Antibody Fv variants against an archaeal peptidase domain protein

The target is an archaeal protein containing a peptidase S24/S26A/S26B/S26C domain, and the sequence used may be only one domain of it. The site consists of loops rich in charged and polar residues, together with strands that offer some hydrophobic side chains.

Target sequence: MRFFGNSMFPTLKSGKPVKIIPIRHCTYKDVKVGDIVSYWSSGFNRDGKPRFWHKANVVHRIIGKTPTCALIKGDNREYVEKVFYNKINGKILL

Starting Fv: VH: QVQLQQSGPRLVRPSQTLSLTCAISGDTDPDAIALLSWIRQSPSRGLEWLGRTLYAGVSYNEYAVSVKSRITVNPDTSRNQFTLQLNSVTPEDTALYYCARREIGPDKPSKFYWGQGTLVTVSS VL: QSALTQPASVSGSPGQSITISCTGTSSNIGSNDFVTWYQQHPDKAPKVLLYYVSNRASGVSSRFSGSKSGNTASLTISGLQAEDQADYHCSSYWTSNEWVFGGGTKLTVL

The two are predicted to dock like this:
């Protein structure tokens, strides 16, 4: 699979091949802070405007964890998402 | 309305630690992600972002490279406040310090709040 | 030296449009859309005008607009008014996970 976009720049550059280990039924124990994960994002609206795409499989970094959700951020993004663990579907190997 | 009230010393000696507190009052949005920042301003350097903390059960911090070795920003959710600690200060740390809060909610415009500013002088 | 370059001053007459530039690099303005513009009157805290390049903060007049091309963001003030006389700052998110500011622009309304 190839990563596209600038949300993980410079850690991941657009067009680079990445290895993804699938995670089925992800729970708190399956991921750790610092992991780069793929997850189903609801298209968090950073300014209250609808995105032109609502749901996407996104690749970003876990920056924190609670019992119910991960805090996830793109390395080149200023905003943070709260993501339920069951929306995480893969782990990226660098 | 959300208000940010700053407190802390106005004079700090070189080599000491500068500590400032920002108290948050009013009806904050419990569904929003809050970004809690410290910014300073001086005539020679203008505005400088120092760092921020995000708290949602755990904290996540980002710090400016220029101060990363000396800075700590801590949330204190039990007292609805957050703090700045800047170690080993020099006269170059003399500035007007602001705390700021940004609320980022799902499907909502961001809301922005600033403290009143605290002028801190670092001098012998 | 500021990481983002702004003109030191700009001026205009009431009713005119003016534009303030904010030039960064491919590591900040060129790599993301997290550009924020601030207005600061004397002895007051900065006030956010625009965020995400072009989104107006609550209560900000539609006379303020923003855009970005390449490594340069622009703030445009149309229908210039006396109360627009202030300092204007830009900031951008850097790929090292920090915010950086421009040096500021003093706007004079003639």

All structures here are computed rather than measured, as is every judgment of whether a replacement strengthens binding, weakens it or leaves it alone. H: and L: mark the binder's heavy and light chains, each numbered sequentially, and residues without a prefix belong to the target. Each variant is made from and compared with the baseline, the best design up to that point.

The variant pairing L:Y52F in CDR-L2 with L:Y93F in CDR-L3 is predicted to be detrimental. In the baseline, L:Tyr52 hydrogen-bonds to Glu78 and the backbone of Arg46, and L:Tyr93 to Lys73. Phenylalanine keeps each ring but lacks the hydroxyl that makes these bonds. The variant yields no reliable structure, and the pair alone cannot show which loss matters.

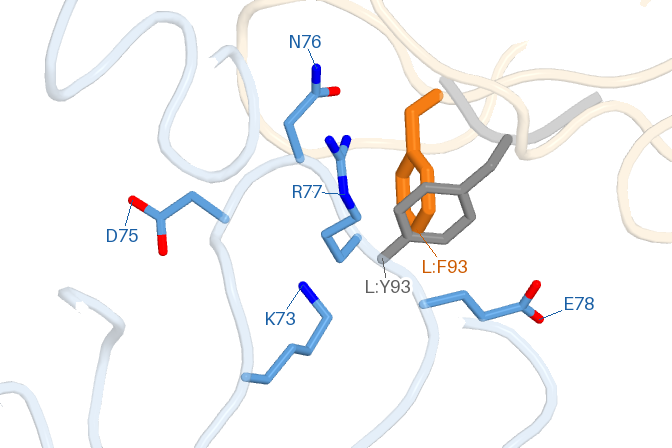
L:Y93F near target Lys73 and Asp75 to Glu78, with the old side chain in gray, the new one in orange and target residues in blue. Throughout, dashed lines are the polar contacts of just the one model drawn; a bond that most other predictions lack is treated as absent in the text.

Under L:Y52F alone, predicted binding to the target is impaired. The complex is again too uncertain to inspect, but only a hydroxyl has been removed. This suggests that packing a ring against Arg46 and Glu78 is not enough without the hydrogen bonds.

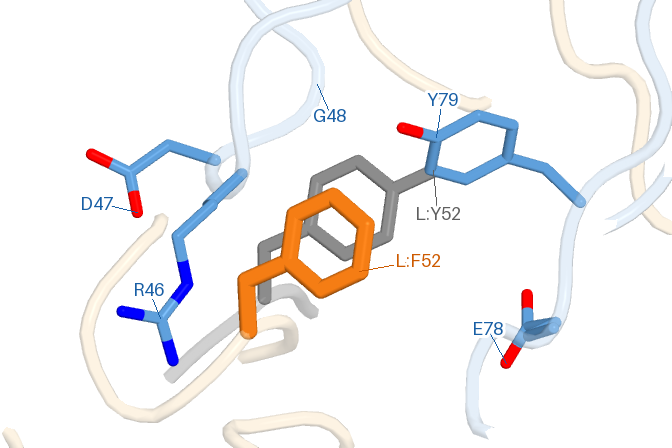
L:Y52F beside target Arg46, Asp47 and Glu78.

For L:S31H in CDR-L1, the model expects binding to fall. The backbone of L:Ser31 hydrogen-bonds to Asn6 and Asn76. A bulkier histidine may disturb that close approach, though there is no dependable pose to confirm it.

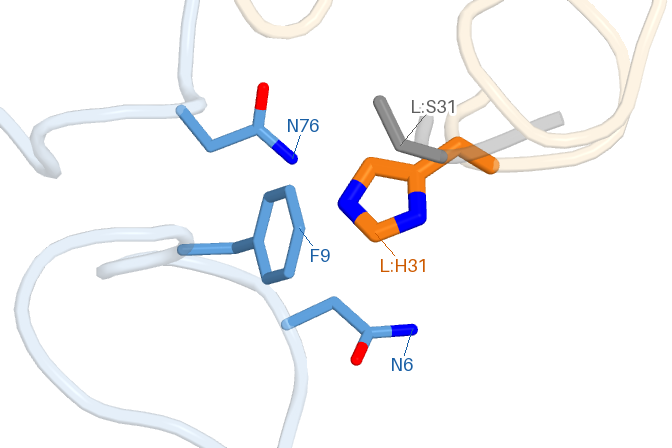
L:S31H with target Asn6, Phe9 and Asn76.

The computed verdict on H:L54I in CDR-H2 is beneficial, and it joins the baseline. Both side chains rest against Val80, but isoleucine branches nearer the backbone and may fit this hydrophobic spot better. Elsewhere, the H:Asp31 backbone gains a hydrogen bond to Lys82, while L:Ser31 and L:Asn32 lose bonds to Asn76 and L:Tyr52 stops packing against Glu78. These mixed changes do not clearly explain the gain.

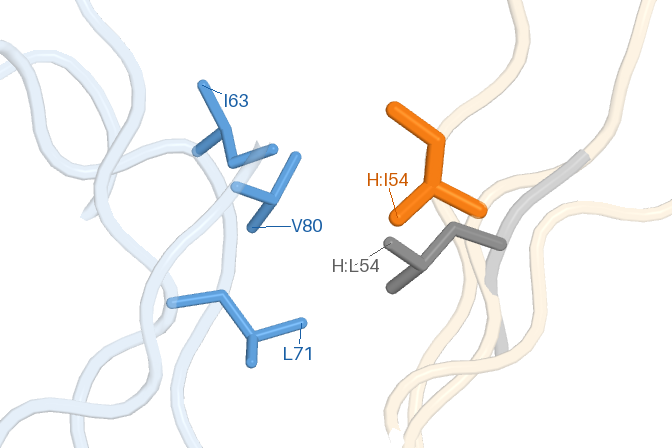
H:L54I among target Ile63, Leu71 and Val80.

Modelled binding under L:Y93R is severely impaired. The tyrosine lies along Asn76, Arg77 and Glu78 while bonding to Lys73. Arginine removes the ring and would bring a positive charge near that lysine, a plausible cause, although the variant cannot be placed with confidence.

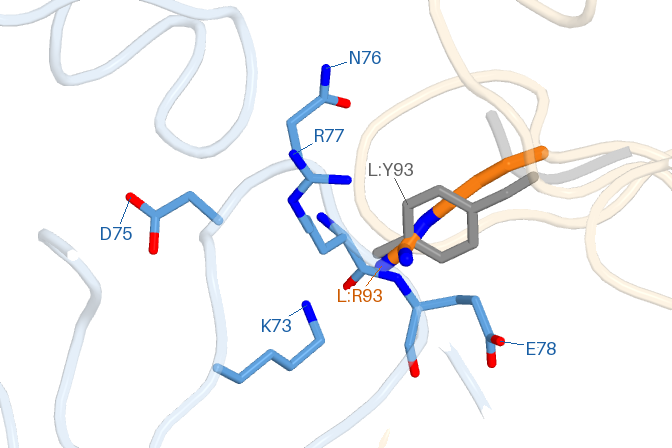
L:Y93R laid onto the earlier design's pose, with target Lys73 and Asp75 to Glu78.

For L:T95I in CDR-L3, the model expects binding to hold, and the baseline stays. Threonine touches Asn76, whereas the more hydrophobic isoleucine meets Phe9. A backbone hydrogen bond also appears between H:Lys108 and Gly48, with no evident net benefit.

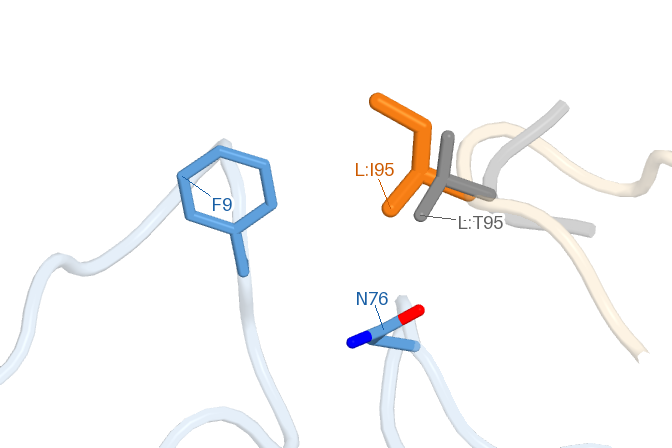
L:T95I with target Phe9 and Asn76.

The L:Y93A variant is predicted to be strongly detrimental. No trustworthy pose emerges, but a methyl group can neither bond to Lys73 nor cover the Asn76 to Glu78 stretch. Since alanine is neutral, losing the tyrosine appears costly even without charge repulsion.

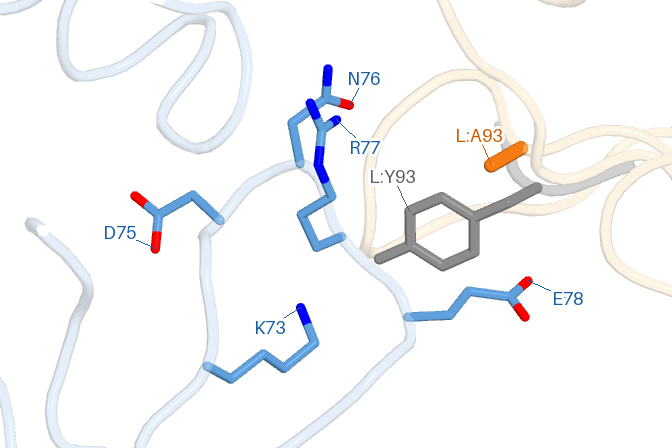
L:Y93A facing target Lys73 and Asp75 to Glu78.

Predicted binding under L:S54T in CDR-L2 is preserved, and the replacement is not kept. Serine only grazes Lys49 and threonine makes no lasting contact, so the extra methyl probably has little to act on.

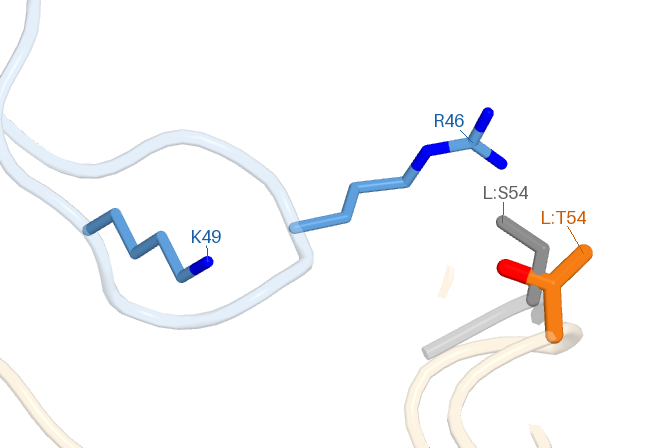
L:S54T near target Arg46 and Lys49.

For L:F34A in CDR-L1, the model expects binding to rise, and alanine is carried forward. Phenylalanine packs against Arg77, Glu78 and Tyr79, whereas alanine just brushes Glu78. The L:Ser31 backbone, however, gains a hydrogen bond to Arg77. The ring may have been crowding this target loop, so that removing it allows a better fit despite the lost packing.

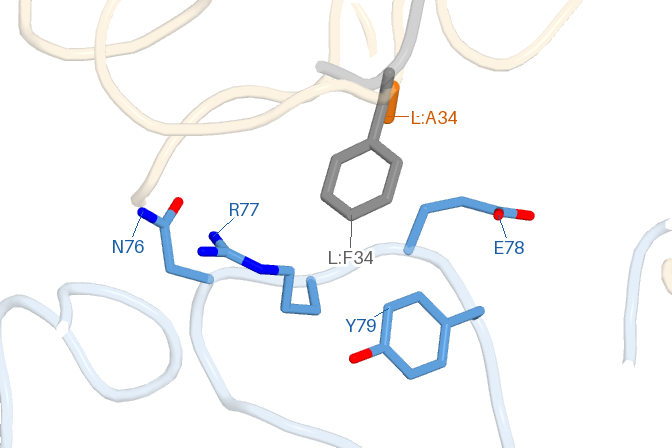
L:F34A beside target Asn76 to Tyr79.

Combining L:S31H with L:Y93L is computed to be strongly detrimental. Histidine packs against Asn6 and Phe9 and bonds to Asn76 through its backbone, but serine's side-chain bond to Asn76 and backbone bond to Arg77 are gone. Leucine still touches Asn76 and Arg77 but loses Lys73 and Glu78. H:Arg52 also loses its salt bridge and hydrogen bond to Glu78. The result fits the earlier ones at both positions, and cannot be assigned to either replacement alone.

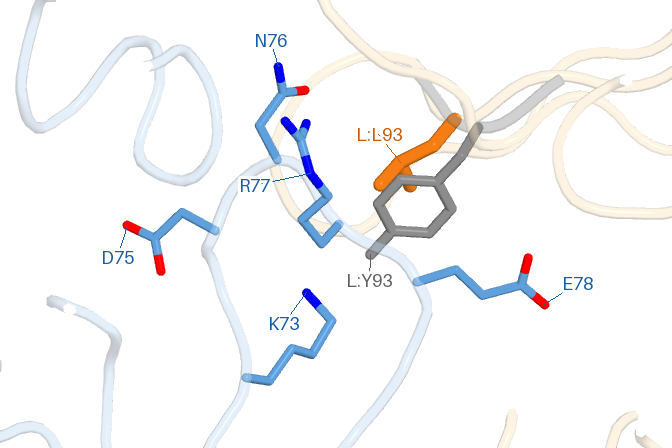
L:Y93L with target Lys73 and Asp75 to Glu78.

Under L:D33N in CDR-L1 and L:N55F in CDR-L2, modelled binding is preserved, and neither is kept. L:Asn33 bonds to the Asp47 backbone where aspartate had no stable partner. L:Phe55 packs against Lys49 and Pro50, where asparagine only skimmed Asp47 and Lys49. Added contacts evidently need not improve the prediction.

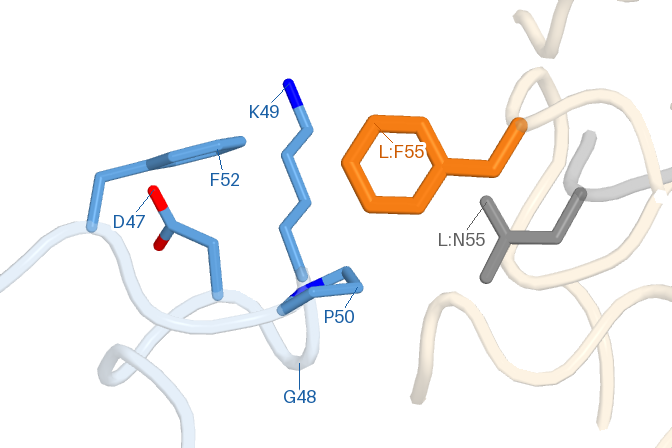
L:N55F near target Asp47, Lys49 and Pro50.

For H:K108R in CDR-H3, the model expects binding to hold, so lysine stays. Glancing contacts shift from Asp47 and Gly48 to Phe44 and Pro50, and H:Asp107 now touches target Phe52. The charge is unchanged and neither side chain engages firmly, which may be why little follows.

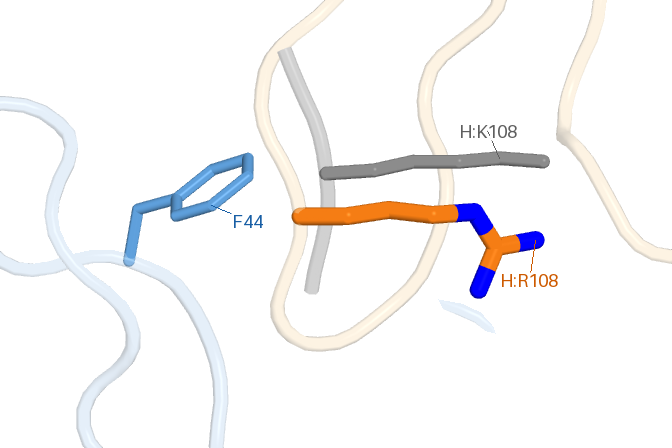
H:K108R beside target Phe44.

On the baseline that now carries L:Ala34, the predicted verdict on L:Y93R is again strongly detrimental. This time there is a structure to read. Arginine forms a salt bridge with Glu78 and bonds to the Asp75 backbone, but gives up the tyrosine's packing and sits close to the like-charged Lys73. H:Arg52 and L:Tyr52 both lose hydrogen bonds to Glu78, so the new salt bridge seems to come at the expense of an existing network.

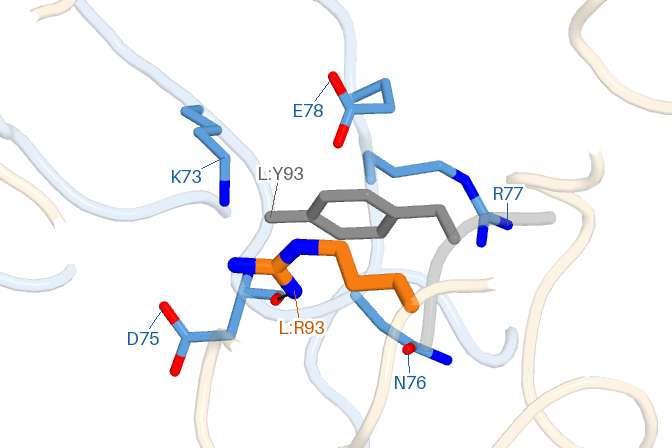
L:Y93R among target Lys73, Asp75 and Glu78.

With H:A56Y in CDR-H2 and L:Y51K in the light framework, predicted binding is improved, and both enter the baseline. H:Ala56 reaches only Leu71, while tyrosine spans Cys69, Leu71 and Lys82 and hydrogen-bonds to that lysine. L:Lys51 keeps the old packing against Asp47 and adds a salt bridge to it. Fuller coverage of the strands and better charge pairing are both plausible contributors, but neither is tested alone.

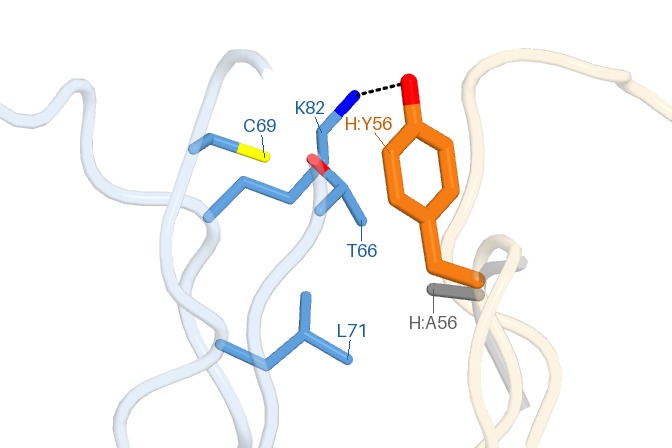
H:A56Y with target Thr66, Cys69, Leu71 and Lys82.

For H:I54L, which restores the starting residue, the model expects binding to fall sharply. Isoleucine now touches both Ile63 and Val80, whereas leucine reaches only Val80. The salt bridge from L:Lys51 to Asp47 also disappears, although L:Thr95 gains contact with Pro10. Side-chain shape here may affect how the whole Fv sits on the target.

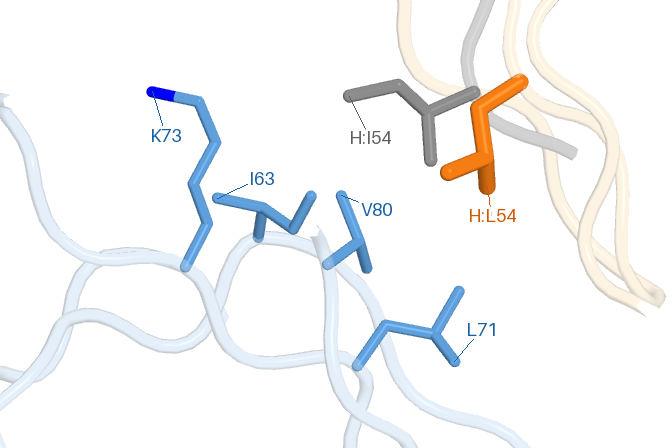
H:I54L near target Ile63, Leu71, Lys73 and Val80.

The best design overall carries H:L54I, H:A56Y, L:F34A and L:Y51K. It is predicted to bind far better than the start, and its interface is modelled with confidence.

Final Fv: VH: QVQLQQSGPRLVRPSQTLSLTCAISGDTDPDAIALLSWIRQSPSRGLEWLGRTIYYGVSYNEYAVSVKSRITVNPDTSRNQFTLQLNSVTPEDTALYYCARREIGPDKPSKFYWGQGTLVTVSS VL: QSALTQPASVSGSPGQSITISCTGTSSNIGSNDAVTWYQQHPDKAPKVLLKYVSNRASGVSSRFSGSKSGNTASLTISGLQAEDQADYHCSSYWTSNEWVFGGGTKLTVL

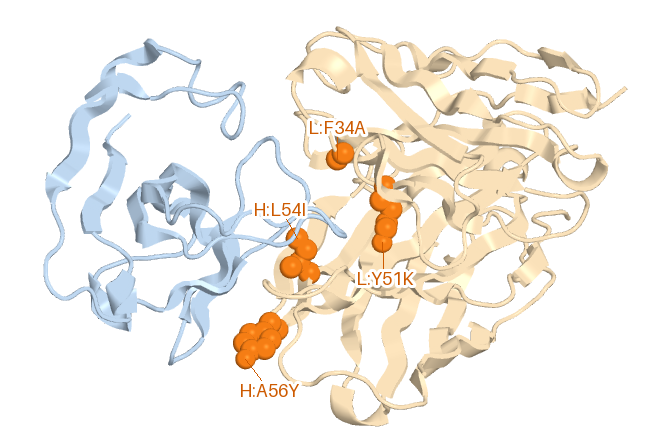
The final complex, with the target in pale blue, the binder in pale orange and side chains that differ from the start as orange spheres.

The predictions favor a binder that surrounds target Glu78 and Lys73 with polar partners. H:Arg52 and H:Arg102 form salt bridges with Glu78, and H:Glu62 and L:Asn97 engage Lys73, though none of these is varied here. Within this network the model prefers tyrosine at L:52, apparently for its hydroxyl, and at L:93, where it both packs and hydrogen-bonds. Nearby it favors small side chains, serine at L:31 and alanine at L:34. On the hydrophobic surface around Ile63, Leu71 and Val80 it favors isoleucine at H:54, and it favors tyrosine at H:56 in combination with a lysine at L:51 facing Asp47.

The predictions argue against leucine at H:54, bulky rings at L:31 or L:34, and small, aliphatic or positive residues at L:93. The replacements tried at L:33, L:54, L:55, L:95 and H:108 leave expected binding about the same, even where they add contacts.